The target was the UPF0102 protein Pmgp_01191 from Bacillota, possibly a single domain of it: MTIRRKQLGSKGEEAACQYLKKNGYRILCRNYSCSLGEIDIVAQEGEYLVFVEVRSKSSEGFGLAEESITKRKQSRLRQLAWYYLKAERKTGSDCRFDVIAVEFDLDDRVKRLEHIENAF

The starting binder was a 120-residue nanobody (VHH): QVQLQESGGGLVQAGGSLRLSCAASGSIRNVVAMGWYRQAPGKQRELVAAIFSNGVTVYANSVKGRFTISRDNAANTVYLQMNSLKPEDTAVYYCNVDLRPRPGSTVDYWGQGTQVTVSS

A model of the two together, with the target as the first chain:
Amino acid sequence: MTIRRKQLGSKGEEAACQYLKKNGYRILCRNYSCSLGEIDIVAQEGEYLVFVEVRSKSSEGFGLAEESITKRKQSRLRQLAWYYLKAERKTGSDCRFDVIAVEFDLDDRVKRLEHIENAF
Amino acid sequence: QVQLQESGGGLVQAGGSLRLSCAASGSIRNVVAMGWYRQAPGKQRELVAAIFSNGVTVYANSVKGRFTISRDNAANTVYLQMNSLKPEDTAVYYCNVDLRPRPGSTVDYWGQGTQVTVSS
Repeated sequence: MTIRRKQLGSKGEEAACQYLKKNGYRILCRNYSCSLGEIDIVAQEGEYLVFVEVRSKSSEGFGLAEESITKRKQSRLRQLAWYYLKAERKTGSDCRFDVIAVEFDLDDRVKRLEHIENAF
Repeated sequence: QVQLQESGGGLVQAGGSLRLSCAASGSIRNVVAMGWYRQAPGKQRELVAAIFSNGVTVYANSVKGRFTISRDNAANTVYLQMNSLKPEDTAVYYCNVDLRPRPGSTVDYWGQGTQVTVSS
């Protein structure tokens, strides 16, 4: 199951990137990591830096796609974004946190994708 | 206004240790993070380590495992314990305090810097 979940997560991330590109976003970084953890996708939309959390769910009706982002996770993502801004010298940019939820069918194809802007 | 006073820099042989201190005074409210940056000759200033208001720490990959940031809340002082120093750590080290007086706005304060020189 751990390998299967990693594969599902990786496929969800790829689907999210393709969706973002088709919708006018420029992908700046994927899987940006530091000692705090990882940001799934950093993208640019106009003047906004967009930090994207990707959630994946299998067609079995189980998974994390519908699960809300806890306050602890939100706080950690804000700290990761802070680190990104300092390390990449983007201080002063307008920022936004989005969630992309990806649901896969039994053949591991994207069944549904929901993009939640300003998720938190 | 915030004023920062660094101390603790110097010359040390490779493998050695130094402890940097930064005392902050003035109107210190709404702290996002306190931390250390460094600038080597011919390079841009880079984040080394930071400690968030909730105590969470973050480190640049190049110093993780060797440097430890800590804070004395009562004294508004932040420390950087630098162990296993390498010649590549040679730089001017700057203390920084990042405040958020309102959402979407940050104000940075910087010290004058303290020289750290690591000889082979």

Residues are numbered sequentially along each chain, not by an antibody scheme. All structures, and every rise, fall or lack of change in binding, were computed rather than measured.

The starting site centered on a target helix bearing Q79, W82, Y83 and K86, with S35, L36 and R89 in nearby loops. Binder A33, L47, A50 and F52 surrounded target W82, while the CDR3 residues D98 and D108 formed salt bridges with target K86. Each trial made replacements in the current lead, initially this design, and was compared with it.

Trial 1 combined F52->W in CDR2 with D98->G in CDR3, and computed binding stayed about level. The nanobody adopted a different pose. Binder F52 had rested against target L36, Q79 and W82, whereas the larger tryptophan met W82, L85 and C95 and hydrogen-bonded to the S93 backbone. Glycine gave up the aspartate's bonds to target W82 and K86. The new contacts may have offset the losses, and the current lead was kept.

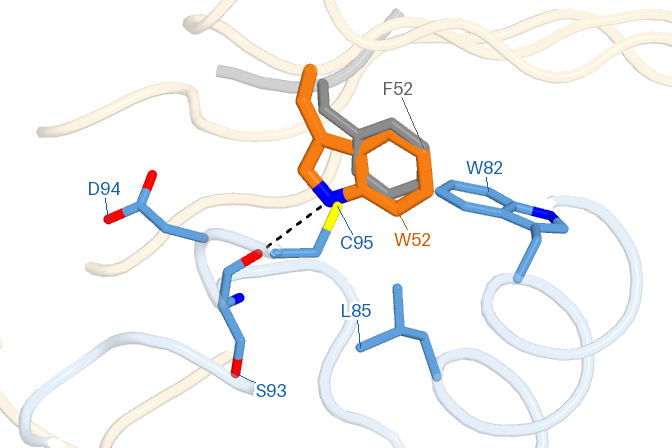
F52->W near target W82, L85, S93 and C95, with the old binder laid onto the new pose (old side chain gray, new one orange, target residues blue). These views use one predicted model apiece and draw its polar contacts as dashes; the text goes by what most predictions agree on, which may be fewer bonds.

In trial 2, I28->V, V58->I and D108->E sent computed binding sharply down. The pose changed: binder residue 58 left target L36 and Y83, and the glutamate paired with target K22 instead of K86, also contacting Y19 and L113. Residue 28, in CDR1, made no stable contact in either form. These conservative replacements had together moved the nanobody to an apparently poorer site.

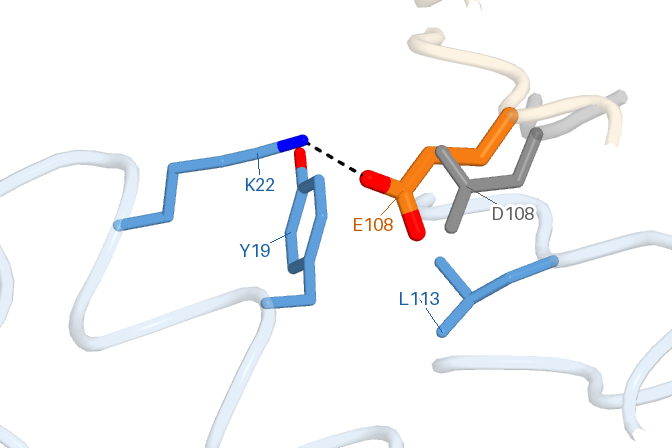
D108->E with target Y19, K22 and L113, the old binder laid onto the new pose.

Trial 3 introduced V58->I, Y59->T and D98->Q. Computed binding fell steeply, and no reliable pose emerged. Glutamine lacked the charge that binder D98 had offered target K86, and isoleucine added bulk against target L36 and Y83. Either could have mattered. Binder Y59 had bonded to target S35 through its backbone, so the effect of changing its side chain was unclear.

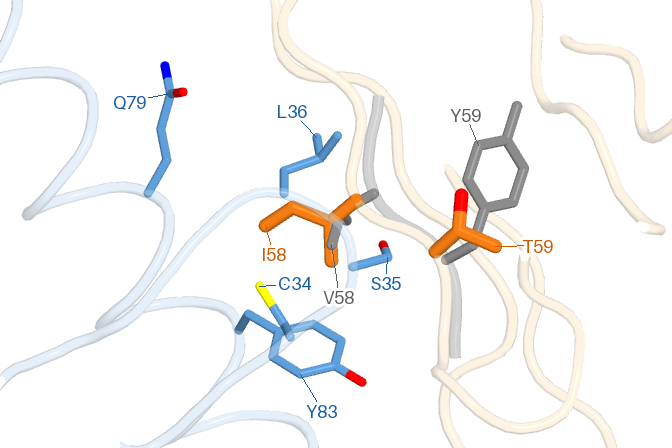
V58->I and Y59->T near target S35, L36 and Y83.

The pairing of V58->I with V107->T in trial 4 also lowered computed binding greatly and left the pose uncertain. Binder V107, in CDR3, had no persistent contact to lose. Isoleucine 58 was common to three large drops, suggesting little spare room beside target L36 and Y83, although it was never tested alone.

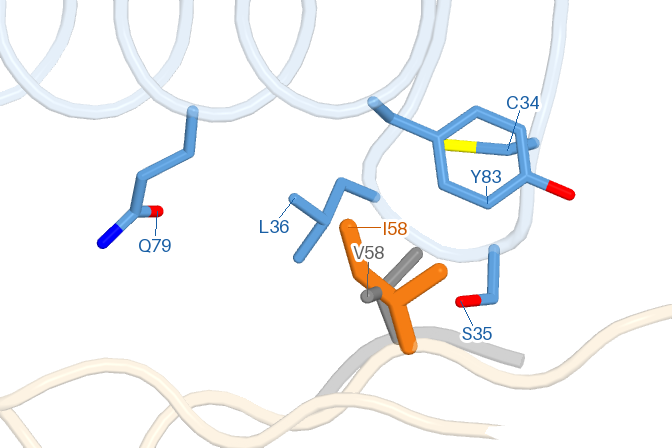
V58->I near target L36, Q79 and Y83.

Trial 5 made three CDR2 replacements, A50->W, F52->W and V56->L, and computed binding went far down. The variant could not be placed with confidence. Binder A50 and F52 had both lain against target W82, and V56 against target Q79. Enlarging all three probably crowded the helix face.

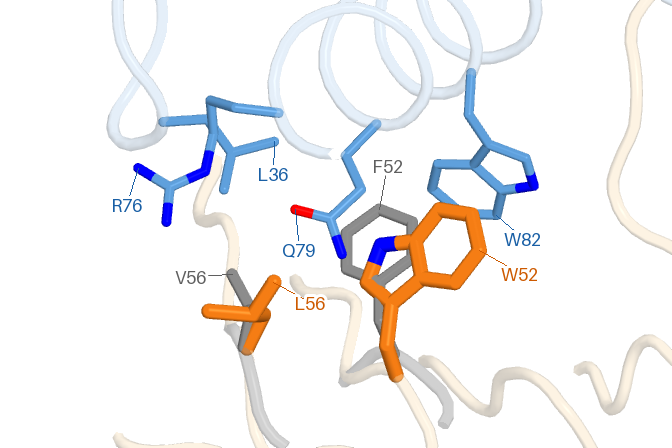
F52->W and V56->L laid onto the earlier pose, near target L36, Q79 and W82.

With F52->A and Y59->H, trial 6 produced a large fall in computed binding and no dependable pose. Alanine removed the ring that had spanned target L36, Q79 and W82, plausibly leaving a gap in the hydrophobic center. The accompanying change at binder 59, whose backbone had met target S35, could also have contributed.

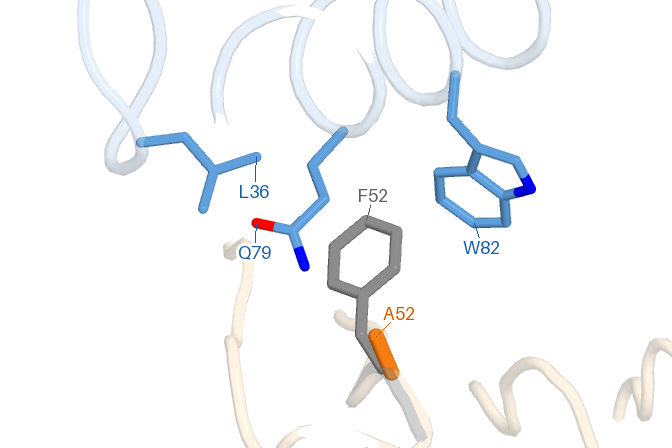
F52->A laid onto the earlier pose, near target L36, Q79 and W82.

Trial 7 tested A33->G in CDR1 and V56->Q in CDR2. Computed binding dropped heavily, with no settled pose. Glycine took away the methyl group that had touched target W82, and glutamine put a long polar chain where valine had fitted against target Q79. Both changes may have loosened the packing.

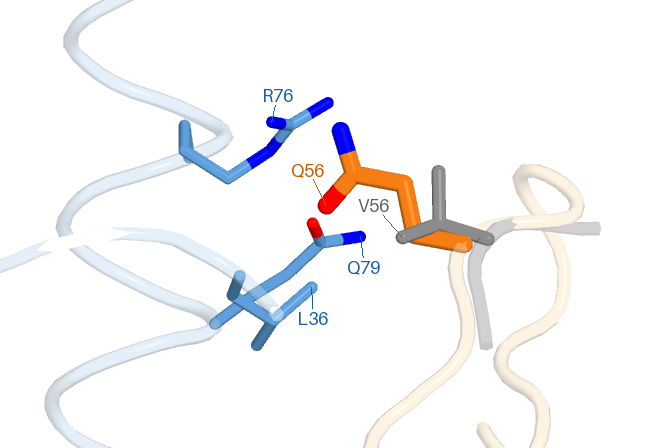
V56->Q laid onto the earlier pose, near target L36, R76 and Q79.

In trial 8, D98->F and D108->N drove computed binding far down. No convincing pose was found. Both binder aspartates had paired with target K86, and D98 had also hydrogen-bonded to target W82. Neither new residue was charged, so the lysine presumably lacked a partner within this pose.

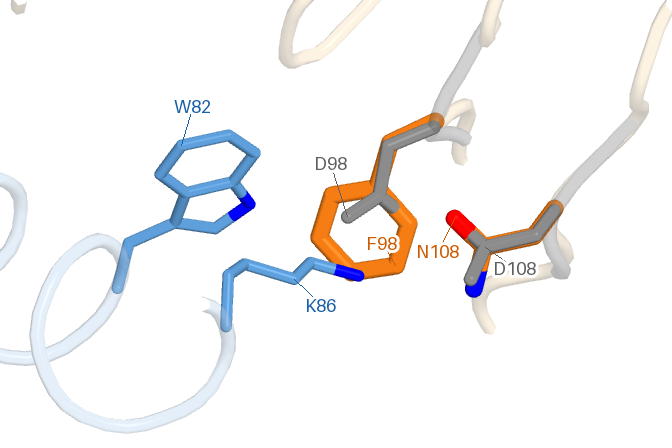
D98->F and D108->N laid onto the earlier pose, near target W82 and K86.

Trial 9 altered CDR3 with P101->G, S105->R and T106->L, and computed binding went up. The original residues had made almost no contact. Arginine now formed a salt bridge with target D94 and a hydrogen bond to the G92 backbone, leucine lay against target T91, and glycine stayed clear of the target. Binder D108 lost its salt bridge to target K86, but binder Y37, N96 and D98 gained contacts with that lysine. Engaging the target's T91–D94 loop probably helped, and this variant became the current lead.

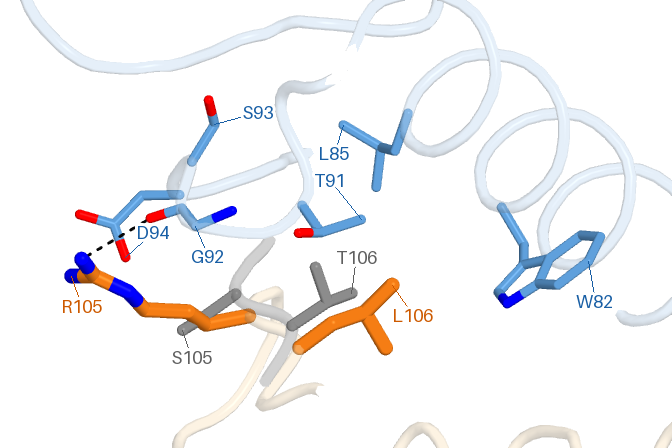
S105->R and T106->L with target T91, G92 and D94, the old binder laid onto the new pose.

Trial 10 applied A50->G, V56->M and D108->R. A steep decline in computed binding followed, and the pose was unresolved. Glycine removed a contact with target W82, and methionine lengthened the side chain facing target Q79. Arginine displaced an aspartate now hydrogen-bonded to target T91, bringing a possibly repulsive positive charge near target K86.

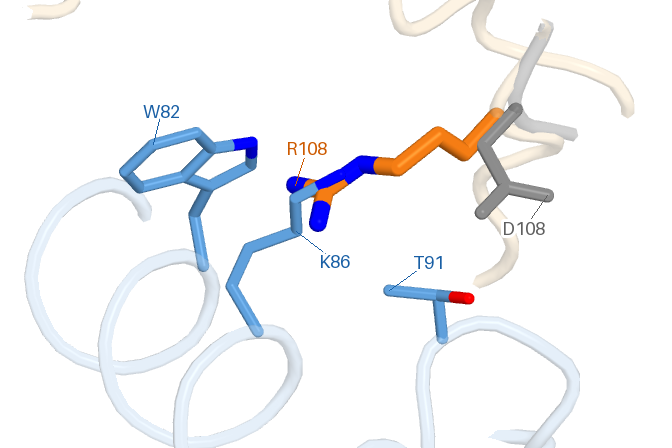
D108->R laid onto the earlier pose, near target W82, K86 and T91.

For N54->K, V56->L and L106->Y in trial 11, computed binding was again far lower, without a trustworthy pose. Binder N54 had hydrogen-bonded to target Q79, with V56 packed alongside, while L106 had rested on target T91. All three side chains grew, so crowding at either patch was a possible cause.

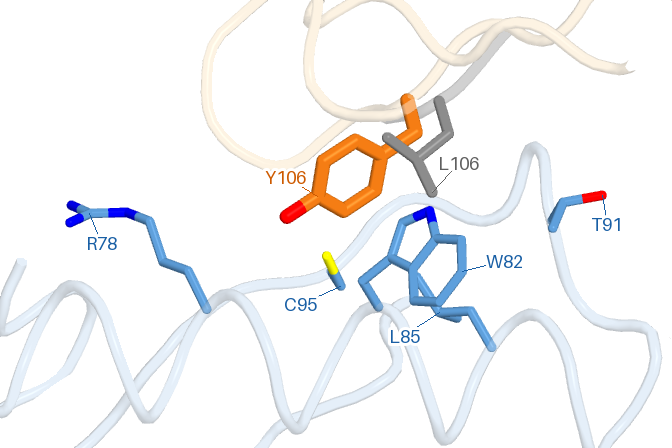
L106->Y near target W82, L85 and T91.

Trial 12 paired F52->N with L106->K, and computed binding went down by a wide margin. The nanobody had no well-defined placement. Asparagine could not reproduce the ring's coverage of target L36, Q79 and W82, and lysine put a charge where leucine had met target T91. Both positions seemed better suited to nonpolar residues, though their effects were not separated.

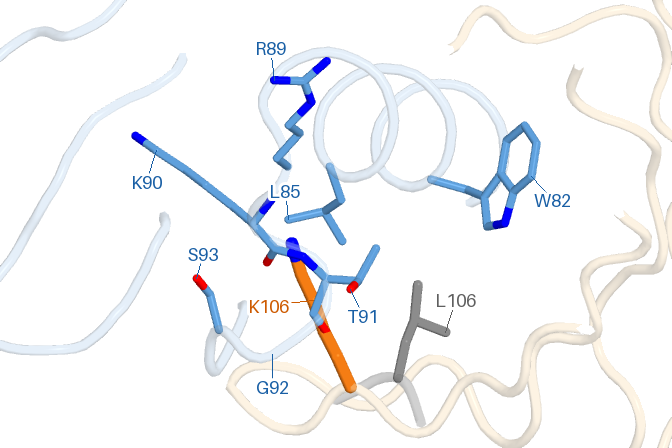
L106->K laid onto the earlier pose, near target W82, L85 and T91.

In trial 13, V56->N and R105->H lowered computed binding. Asparagine exchanged valine's packing on target Q79 for a hydrogen bond to it. Histidine only grazed the target loop, losing the arginine's bonds to G92 and D94. The new hydrogen bond apparently did not compensate, but which loss mattered more was unknown.

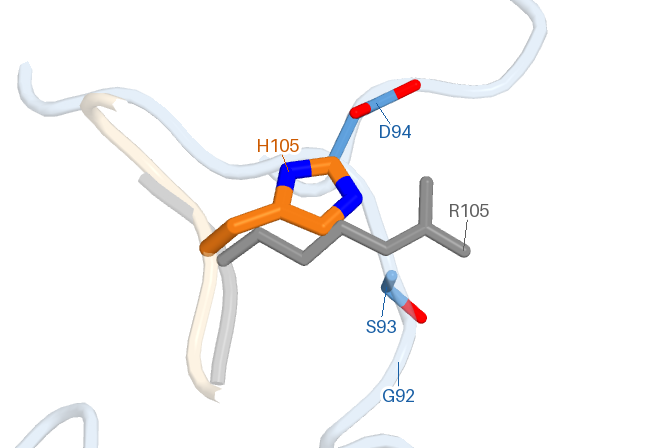
R105->H near target G92, S93 and D94.

Trial 14 made G104->N and D108->E in CDR3. Computed binding rose, and the variant took over as the current lead. Glycine had offered only a backbone hydrogen bond to target C95, whereas asparagine packed on C95 and hydrogen-bonded to target R78. The glutamate kept the bond to target T91 and restored the salt bridge to K86, probably through its longer reach. Binder V32 and L106 also gained contact with target W82, although binder R100 came close to the like-charged target R78. D108->E had been part of the drop in trial 2, so its effect evidently depended on, or was masked by, other replacements.

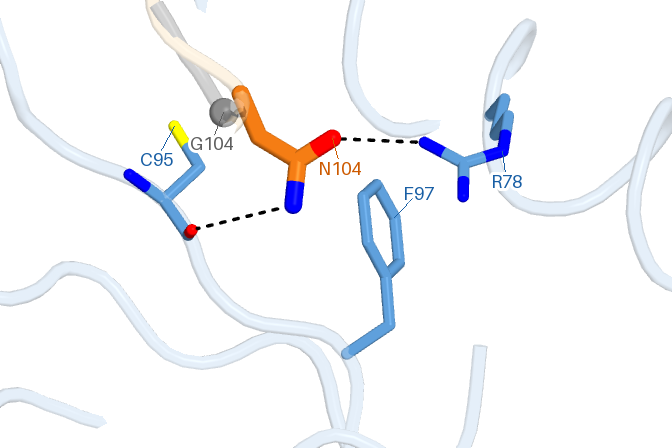
G104->N near target R78, C95 and F97.

With P103->R, R105->S and V107->I in trial 15, computed binding went up. Proline had scarcely reached target D94. Arginine 103 lay against target Y48 and D94 and made a backbone-to-backbone hydrogen bond with the strand residue C95, plausibly because it has the amide hydrogen that proline lacks. Serine 105 gave up the salt bridge to target D94, which was thus dispensable here, and residue 107 still made no lasting contact. All three replacements were carried into the current lead.

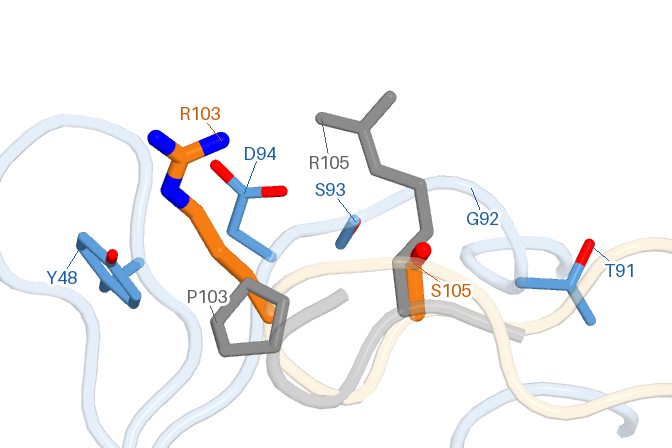
R105->S and P103->R near target Y48, G92 and D94.

Trial 16 combined N54->D, R102->P and S105->R, leaving computed binding essentially unchanged. Binder N54, by now bonded to target S75 and Q79, kept only the Q79 bond as aspartate. Proline 102 lost a marginal contact with target D94, while arginine 105 regained its salt bridge there. Small gains and losses may have cancelled, and the current lead stood.

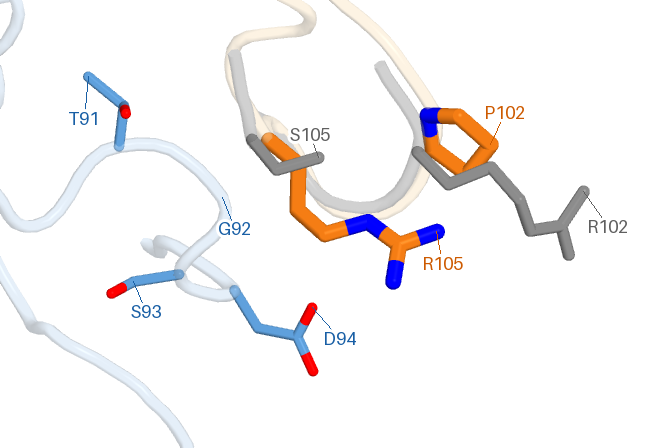
S105->R and R102->P near target G92, S93 and D94.

In trial 17, F52->Y, D98->N and E108->L cut computed binding severely, and no credible pose remained. As in trial 8, both acidic partners of target K86 were neutralized. Leucine also could not keep the side-chain bond to target T91, and tyrosine added a hydroxyl to the ring lying among target L36, Q79 and W82. The lost charges were a likely but unisolated cause.

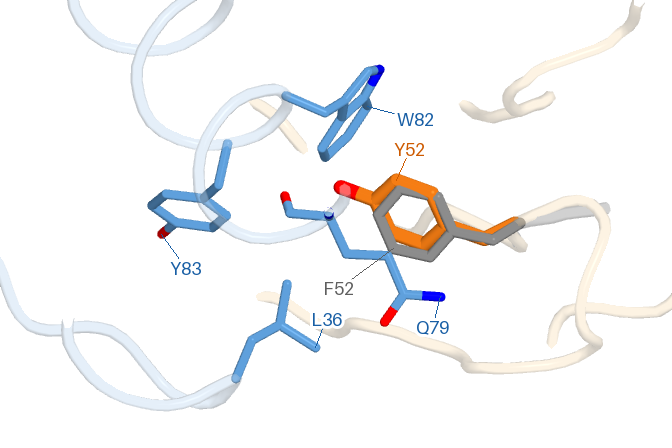
F52->Y laid onto the earlier pose, near target L36, Q79 and W82.

Trial 18 tested I28->L, R29->T and S105->R, and computed binding held steady. Neither CDR1 position engaged the target before or after. Arginine 105 again paired with target D94 without net benefit, perhaps because a salt bridge at the interface rim adds little. The current lead was retained.

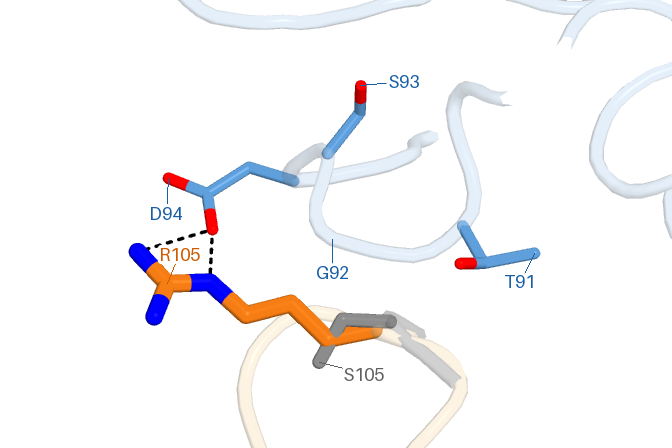
S105->R near target G92, S93 and D94.

The best design overall came from trial 15: QVQLQESGGGLVQAGGSLRLSCAASGSIRNVVAMGWYRQAPGKQRELVAAIFSNGVTVYANSVKGRFTISRDNAANTVYLQMNSLKPEDTAVYYCNVDLRGRRNSLIEYWGQGTQVTVSS

Its computed binding was far above that of the start, and its interface was predicted with confidence. It carried P101->G, P103->R, G104->N, T106->L, V107->I and D108->E, all in CDR3, with position 105 back at serine.

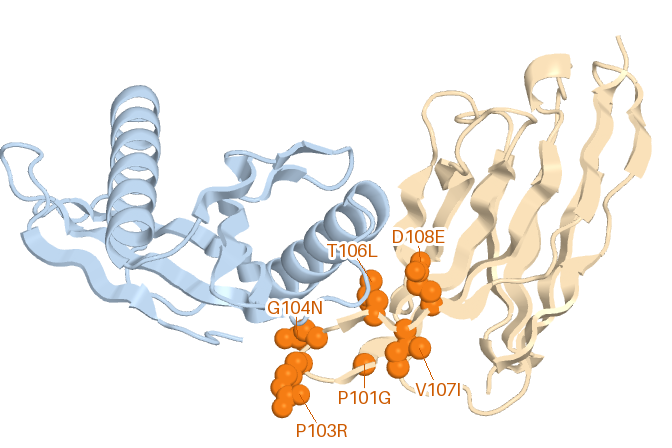
The whole final complex, with the target pale blue, the binder pale orange and the side chains that differ from the start as orange spheres.

For this target, the predictions favor a snug nonpolar surface around W82 and its neighbors L36, Q79 and Y83. On the binder, that means alanines at 33 and 50, phenylalanine at 52, valines at 56 and 58, and L47, with N54 bonding to target S75 and Q79. They favor acidic residues at binder 98 and 108 facing target K86, supported by Y37 and N96. They also favor a CDR3 that follows the target's T91–C95 segment, with leucine at 106 against W82, L85 and T91, asparagine at 104 reaching R78, and arginine at 103 pairing through its backbone with C95. Binder positions 28, 29, 102 and 105 appeared more tolerant in the final design.

Because replacements were always tested in groups, these preferences remain inferences. The predictions argue against removing both negative charges near target K86, putting a small or polar residue at binder 52, enlarging 50, 56 or 58, and placing a charged or bulky aromatic side chain at 106.